Tuning an antibody against a bacterial MmcQ/YjbR protein

The target was a bacterial DNA-binding protein of the MmcQ/YjbR family, or possibly one domain of it. Its site consisted of helices and adjoining loops, mixing charged and polar side chains with several leucines.

Target sequence: MPTNNFPFDLVRKLAMTLPNVVEGTVHGAPSWKLNGKLLACQAVHKSAEPNSLLVKMSPADRKQLLSAEPDTYYVTEHYANASVILVRLDQINSKALKSLLKTSWLFLSEE

Starting antibody Fv: VH: QVQLVQSGAEVRKPGASVKVSCKASGDSFSKSSFSWVRQAPGQGLEWMGSIVPIFGSTAYAQKFQGRVTITADESTSTAYMELSSLRSEDTAIYYCARSSSYSSFFESWGKGTLVTVSS VL: DIQMTQSPSTLSASIGDRVTITCRASEGIYKQLAWYQQKPGKAPKLLIYKASNLQSGAPSRFSGSGSGTDFTLTISSLQPDDFATYYCQQILDEVSTFGGGTKLEIK

Structure prediction before any mutation:
């Protein structure tokens, strides 16, 4: 069975196409920021499942995504009051990931 | 719970173009993915292309590249598909379909628009 | 574009039978596959997404399995309402494709 040996390589490729996004690390894991604000990072908090991406997301867009694809998107109690969504990278396709990151970029640009 | 309302049946001659509309009800038009899928009489489903309206990003099946144009109008929550250089084999029902999460699986479908191409 | 080969093209079965329909992708698509049911004169209806997730409202006798290139749709005990044509769809990338369809006829 083919697997994505480097799931965050695709995230990096897509995030780095966005204007003014800078790659970094958070707790030793990859992160991407727009103008100093976290756009996305590998989710390493103990509440998150392995192979999860944390993405900045408006509460309205989070609600829509959780309803539409509960097997792909989730939120834990730890993150319930934050404007973020958790993504199971084994469940998302490249089209959706690209659109998700662009949506996050737009959200942060409007703050 | 999104409803997709498509424009009415069309008759065209070979060589002409047709533009079919798909109006979405509900609040999530711009951040959804819309696709066009056709079905010739007695035949299977054929994916033509897609758009994500907020970004204007499109993708097209290789077979239709250069003949199909998919657009969206956010102010009217309407997606469009235009197929040019029509031939008799383009006679089909044209469906619009929606995915609420940018993914390509379709929770909502229009009822279809019959396009007949005949001389 | 990724080709989807669906088999059989036509299947006749009796009420109560276990029915299996298969779909093969021309290259690996992980679990990025959906199944649709279409009844005559109607638009398709989503049954299964991401190979194995039953869509809300779909009967529990439907199940999907597979990953990579080989996928199956199973109906555990065929009912009269299951007379329809079934399509698989790969949803891996920006360009999607459908299989050729399987027409399920009730004996």
């Amino acid at each position: 069975m083919p697997t994505n040996n480097f799931p965050f390589d695709l995230v990096r490729k897509l995030a780095m196409t966005l204007p003014n996004v800078v790659e970094g690390t958070v707790h030793g894991a990859p992160s991407w920021k727009l103008n100093g604000k976290l756009l996305a990072c590998q989710a390493v908090h103990k509440s998150a499942e392995p192979n999860s991406l944390l993405v900045k997301m408006s509460p309205a867009d989070r609600k829509q995504l959780l309803s539409a694809e509960p097997d792909t998107y989730y939120v834990t109690e730890h993150y319930a009051n934050a404007s973020v969504i958790l993504v199971r990278l084994d469940q998302i396709n490249s089209k959706a990931l690209k659109s998700l990151l662009k949506t996050s970029w737009l959200f942060l640009s409007e703050e | 719970q999104v409803q997709l309302v498509q424009s009415g049946a069309e008759v065209r001659k070979p060589g002409a173009s047709v533009k079919v509309s798909c109006k979405a009800s509900g609040d999530s038009f711009s951040k959804s993915s819309f696709s066009w899928v056709r079905q010739a009489p007695g035949q299977g489903l054929e994916w033509m292309g897609s758009i994500v309206p907020i970004f204007g990003s499109t993708a097209y099946a290789q077979k239709f590249q250069g003949r199909v144009t998919i657009t969206a109008d956010e102010s009217t929550s309407t997606a469009y598909m235009e197929l040019s250089s029509l031939r008799s084999e383009d006679t089909a029902i044209y469906y619009c379909a929606r995915s609420s999460s940018y993914s390509s699986f379709f929770e909502s479908w229009g009822k279809g628009t019959l396009v007949t191409v005949s001389s | 574009d990724i080709q989807m080969t669906q088999s059989p093209s036509t299947l006749s079965a009796s009420i109560g039978d276990r029915v299996t329909i298969t779909c093969r992708a021309s290259e690996g698509i992980y679990k990025q596959l959906a199944w649709y049911q279409q009844k005559p004169g109607k638009a398709p209806k989503l049954l299964i997404y991401k190979a194995s997730n039953l869509q809300s409202g779909a009967p529990s006798r439907f199940s999907g399995s597979g990953s990579g290139t080989d996928f199956t749709l199973t109906i555990s005990s065929l009912q009269p309402d299951d007379f329809a044509t079934y399509y698989c769809q790969q949803i891996l990338d920006e360009v999607s494709t459908f299989g050729g369809g399987t027409k399920l006829e009730i004996k």

Binder residues carry the prefix VH or VL, and numbering runs sequentially along each chain. Every structure and effect described here was computed, not measured.

Trial 1 combined VH S28I, VH K31R and VL Y30Q. VH S28 had grazed target Q64, VH K31 formed a salt bridge with target D61, and VL Y30 rested on target P2. The calculation disfavored the set. No reliable pose emerged, and no single swap could be blamed.

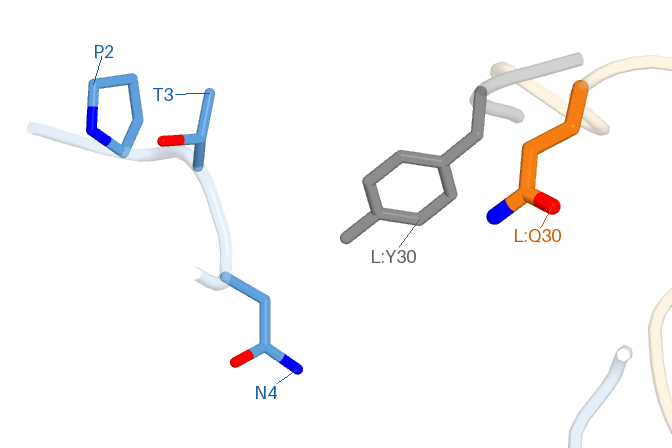
VL Y30Q near target P2, T3 and N4, with the old side chain gray, the new one orange and the target blue. Each close-up shows one of several predicted models, with close polar atoms joined by dashes; some don't hold up in repeat predictions, and the text doesn't count them.

Trial 2 made VH V52L, where valine lightly touched target K95 and S99. Computed binding went down sharply. The pose was uncertain, but the position may need valine's compact, branched shape.

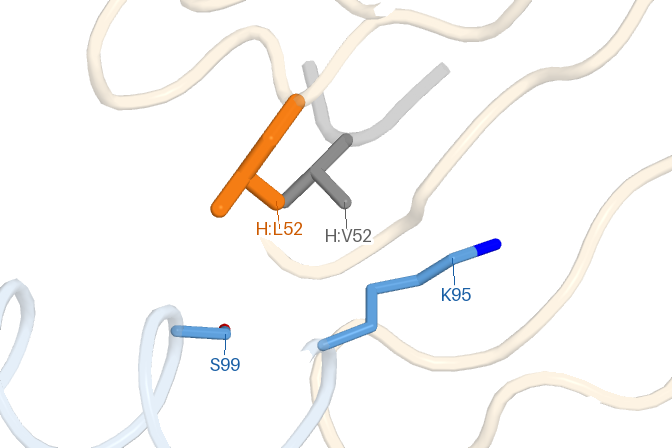
VH V52L beside target K95 and S99.

In trial 3, VL E94T replaced a glutamate that lay against target K95 and paired with K98. This was expected to reduce affinity greatly. The model could not place the binder confidently, though losing a negative charge beside two lysines was a plausible cause.

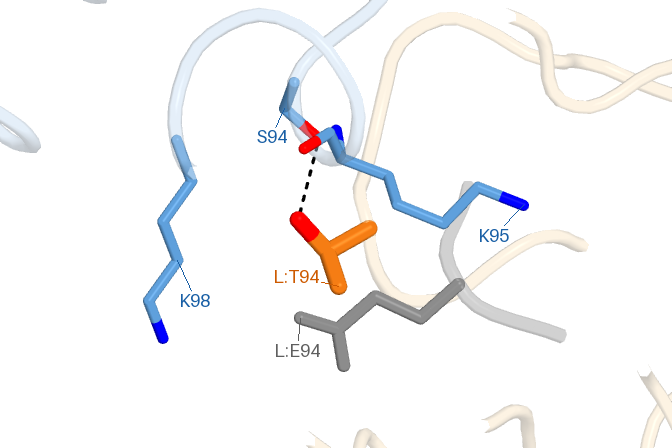
VL E94T with target S94, K95 and K98.

Trial 4 tested VH Y102W. The tyrosine nestled against target A96, S99 and L100 and hydrogen-bonded to T103. The variant was less likely to bind, by the model. Its pose was unresolved; tryptophan may have been too bulky for this patch.

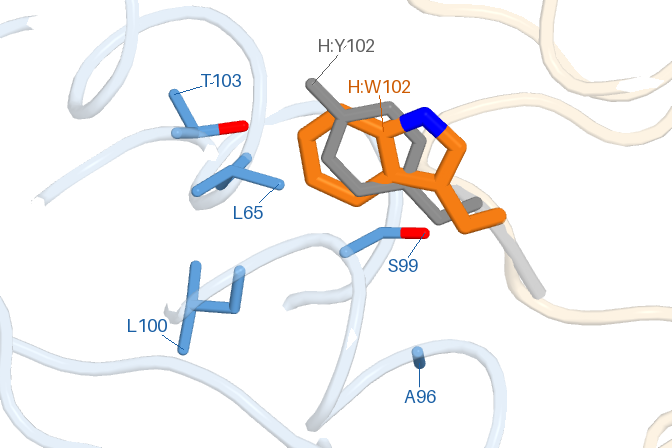
VH Y102W among target L65, A96, S99, L100 and T103.

Trial 5, VL Y49F, altered a framework tyrosine that hydrogen-bonded to target D71. Computed binding fell. There was no dependable pose, but phenylalanine lacks the hydroxyl that presumably made that bond.

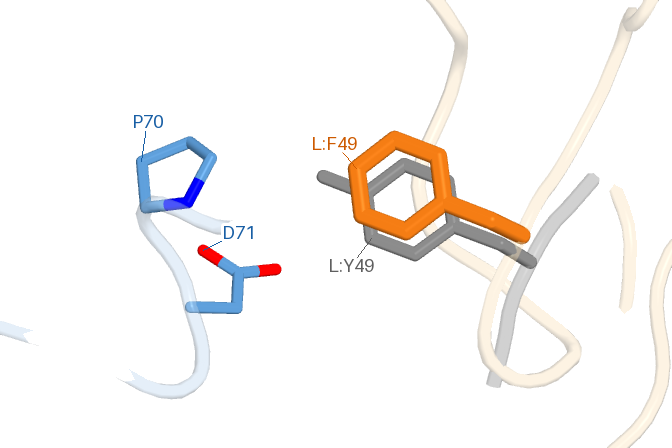
VL Y49F near target P70 and D71.

Trial 6 made VL Q32N. The glutamine bonded to the backbone of target Q91 and leaned on N93. The swap was disfavored by the calculation. With the pose in doubt, one could only infer that the shorter amide did not reach as well.

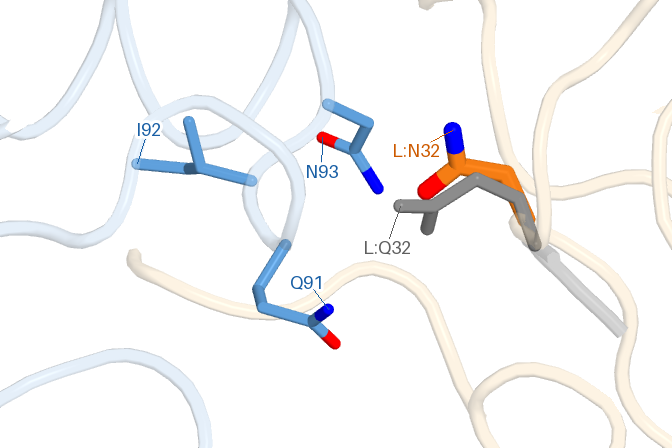
VL Q32N with target Q91, I92 and N93.

Trial 7 tried VL I91G, at a residue whose backbone hydrogen-bonded to target N93. Computed binding dropped steeply, with no trustworthy pose. Glycine can make the same backbone bond, so lost bulk or a floppier loop seemed the likelier explanation.

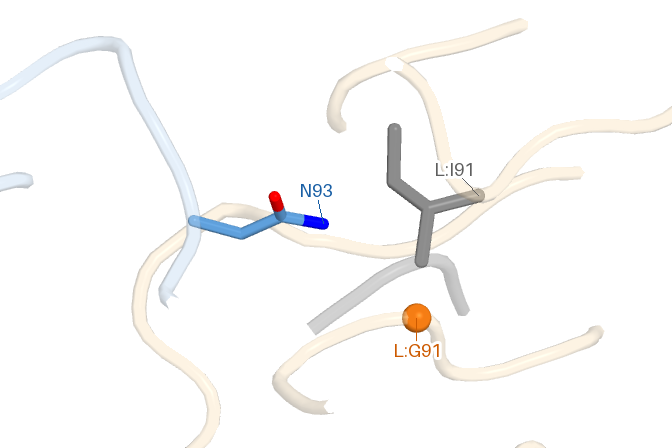
VL I91G next to target N93.

Trial 8 made VH S101M in the starting design, whose serine touched and hydrogen-bonded to target E69. This was expected to enhance affinity greatly and became the running best. Methionine lay against target S99 and bonded to it through its own backbone. VH Y102 gained contact with target L65, and VH S103 traded its bond to target E69 for a backbone bond to K95, while VL Q32 lost contact with target N93. The longer, nonpolar side chain may have seated the loop better against the helix.

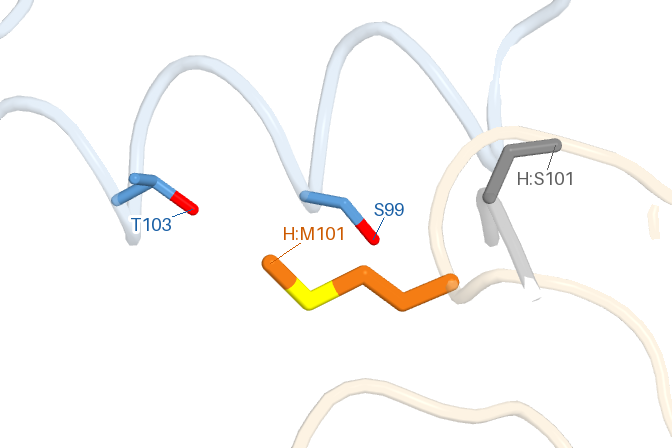
VH S101M with target S99 and T103, the old binder laid onto the new pose.

Trial 9 introduced VH S57D, where serine only brushed target K102. The calculation favored it, and it was carried forward. Aspartate formed a salt bridge with that lysine, probably turning a marginal contact into a useful one.

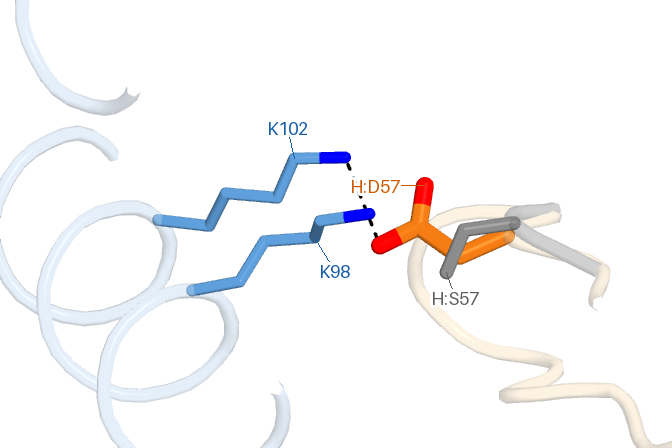
VH S57D near target K98 and K102.

Trial 10 tested VH V52D, with the valine now just grazing target K95. The result was far less likely to bind, by the model. Aspartate paired with target K102, but the pose shifted. VH I54 met target K102, VH F55 left target L106 for L18 and W105, and VH Y102 lost target S99 and T103. As with leucine, replacing the valine apparently disturbed the fit, and a salt bridge did not compensate.

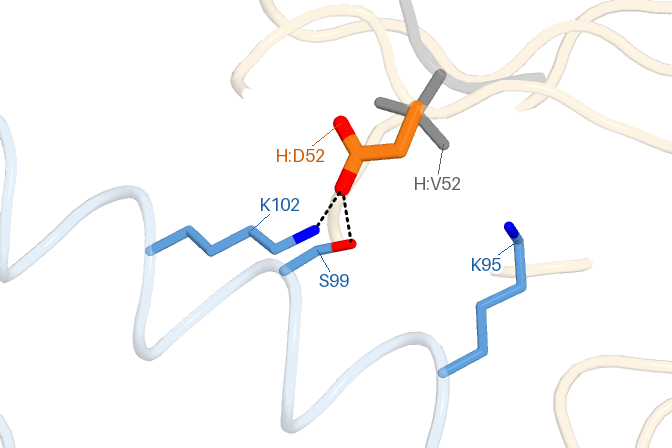
VH V52D with target K95, S99 and K102.

Trial 11 made VH S103D, at a serine whose backbone bonded to target K95. Computed binding stayed about level, so the running best stood. The backbone bond survived, but the new charge sat close to the like charge of target E69. Elsewhere, gains such as a bond from VL Q32 to target N93 may have offset this and losses such as the bond from VL K50 to target T72.

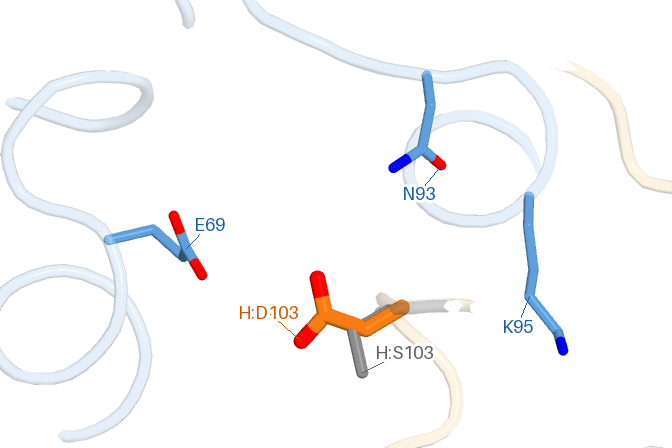
VH S103D with target E69, N93 and K95.

Trial 12 combined VH Y102F, VL Y30R and VL I91L. VH Y102 touched target L65, S99 and L100 and bonded to T103, VL Y30 had no steady contact, and VL I91 made its backbone bond to target N93. Computed binding went up, and all three swaps entered the running best. Phenylalanine fitted against all four of tyrosine's partners and added a backbone bond to target Y73. Arginine reached the backbone of target D90 and I92, leucine kept the N93 bond, and VL L92 and D93 gained bonds to target S94. Nonpolar packing and extra hydrogen bonds could both have helped, but no swap was tested alone.

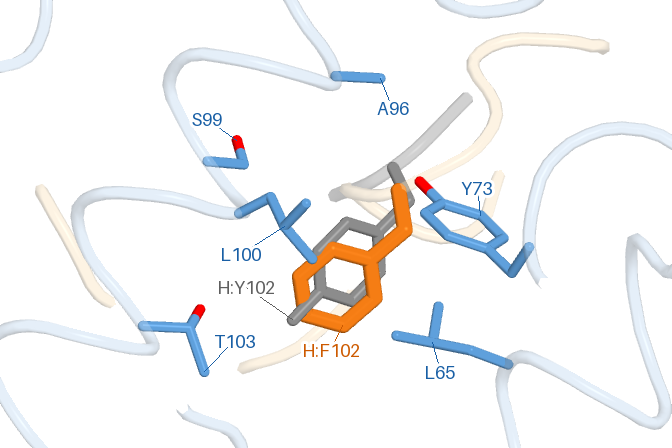
VH Y102F among target L65, Y73, A96, S99, L100 and T103.

Trial 13 tried VH I54K, where isoleucine skimmed target L106. Predicted affinity was essentially unchanged, and the swap was not kept. Lysine made equally faint contact, suggesting a peripheral position, although VH K31 gained a bond to target Q64.

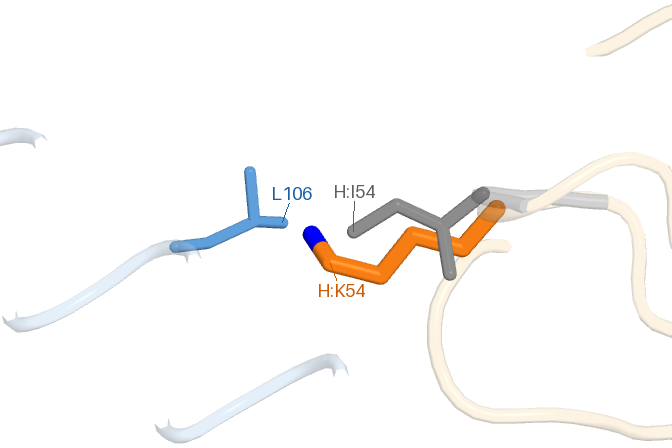
VH I54K beside target L106.

In trial 14, VH S103L replaced a serine that by then touched and hydrogen-bonded to target E69 again. The calculation showed no real preference, so serine stayed. Leucine kept the contact without the bond, implying that the bond contributed little.

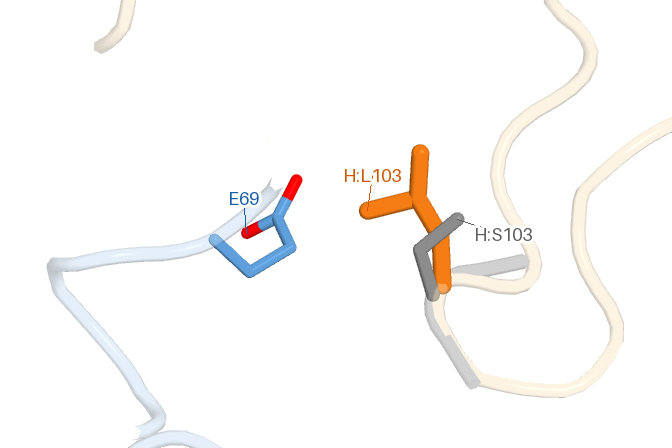
VH S103L beside target E69.

Trial 15 joined VH F55P, VL N53A and VL E94D. VH F55 covered target S99, K102 and L106, VL N53 bonded to target D71, and VL E94 lay along target K95 while pairing with K98. The set was strongly disfavored by the calculation. Proline retained only K102, alanine scarcely reached D71, and aspartate kept the salt bridge but lost K95. Each smaller side chain gave up something, and the losses may have added up.

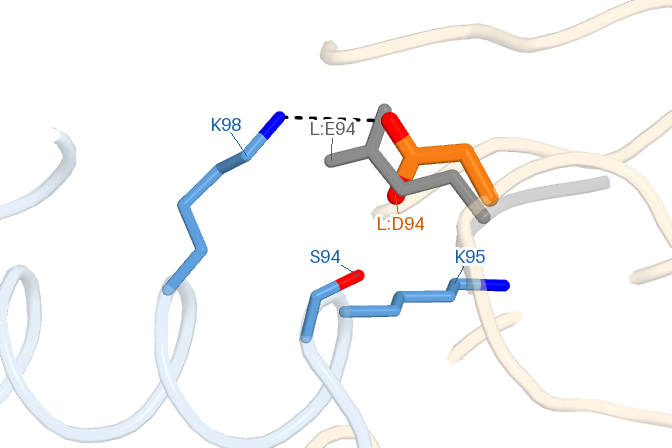
VL E94D with target S94, K95 and K98.

Trial 16 made VH S103R, again replacing the serine bonded to target E69. Computed binding hardly moved, leaving the running best in place. Arginine formed a salt bridge with E69, while VH F102 lost its backbone bond to target Y73. With acidic, nonpolar and basic replacements all faring alike, this position appeared tolerant.

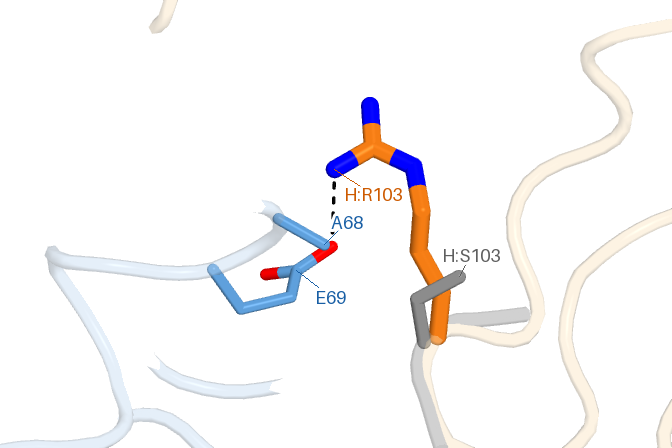
VH S103R near target A68 and E69.

Trial 17 combined VH F55Y, VH F102V and VL L91F. VH F55 contacted target S99, K102 and L106, VH F102 sat against target L65, S99, L100 and T103, and VL L91 held the backbone bond to target N93. Together they were expected to reduce affinity markedly. Tyrosine gained hydrogen bonds to target K102 and T103 but lost S99 and L106, valine lost T103, and the N93 bond persisted. Despite a few gains elsewhere, poorer packing may have dominated, though the swaps could not be separated.

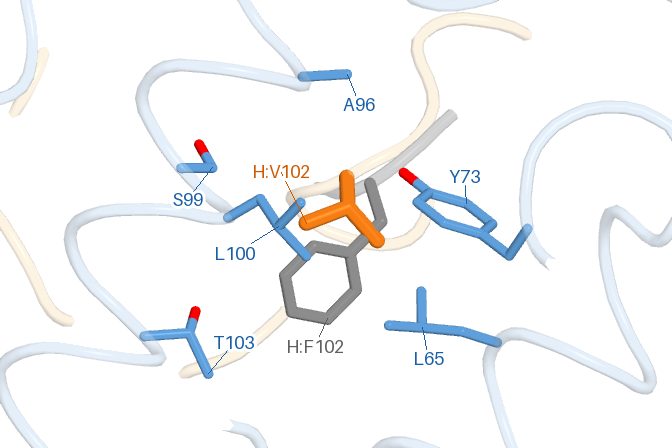
VH F102V among target L65, Y73, A96, S99, L100 and T103.

Trial 18 made VH D57S, M101G and F102Y. The aspartate paired with target K102, the methionine engaged target S99, and the phenylalanine occupied the patch around target L65 and L100, with a backbone bond to Y73. Computed binding went down a long way. Serine had no steady contact, glycine merely grazed target Q64, and tyrosine regained target A96 and the T103 bond but lost L100 and Y73. Removing two side chains that had each been favored alone probably explained much of the drop.

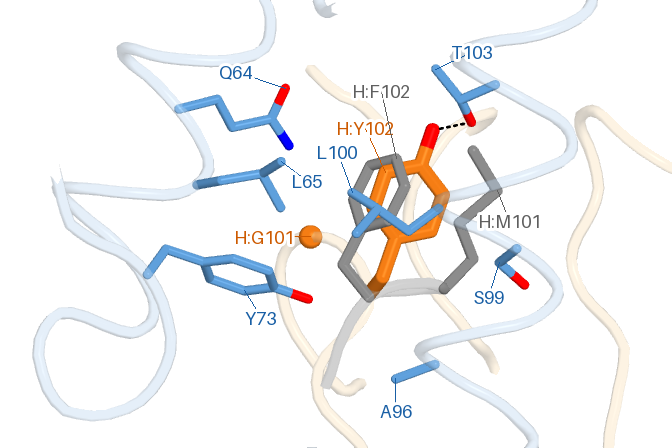
VH F102Y and M101G with target Q64, L65, Y73, A96, S99, L100 and T103.

The overall best was the design from trial 12, carrying VH S57D, S101M and Y102F with VL Y30R and I91L. It had a confidently modelled interface and was far more likely to bind than the start, by the model.

Final sequences: VH: QVQLVQSGAEVRKPGASVKVSCKASGDSFSKSSFSWVRQAPGQGLEWMGSIVPIFGDTAYAQKFQGRVTITADESTSTAYMELSSLRSEDTAIYYCARSSMFSSFFESWGKGTLVTVSS VL: DIQMTQSPSTLSASIGDRVTITCRASEGIRKQLAWYQQKPGKAPKLLIYKASNLQSGAPSRFSGSGSGTDFTLTISSLQPDDFATYYCQQLLDEVSTFGGGTKLEIK

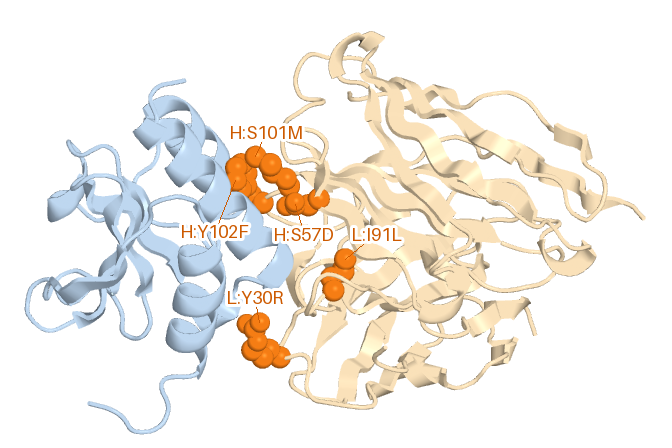
The final complex, with the target pale blue, the binder pale orange and the side chains that differ from the start as orange spheres.

For this target, the predictions favored a nonpolar core: methionine at VH 101 against target S99, a phenyl ring at VH 102 against target L65, L100 and T103, and, on evidence from combined swaps, phenylalanine at VH 55 reaching target L106. They favored acidic partners for the target's lysines, with aspartate at VH 57 for K102 and glutamate at VL 94 for K95 and K98. Along target D90 to S94, the preferred design used long polar side chains at VL 30 and 32, plus backbone bonds from VL 91 and 92. VL K50 and N53 met the acidic loop holding target E69 and D71.

The predictions argued against replacing VH V52 with leucine or aspartate, enlarging VH 102 to tryptophan, shortening VL Q32, removing the charge of VL E94 or the hydroxyl of VL Y49, and putting glycine at VL 91. VH 54 and 103 accepted the swaps tried without computed gain, even when one added a salt bridge.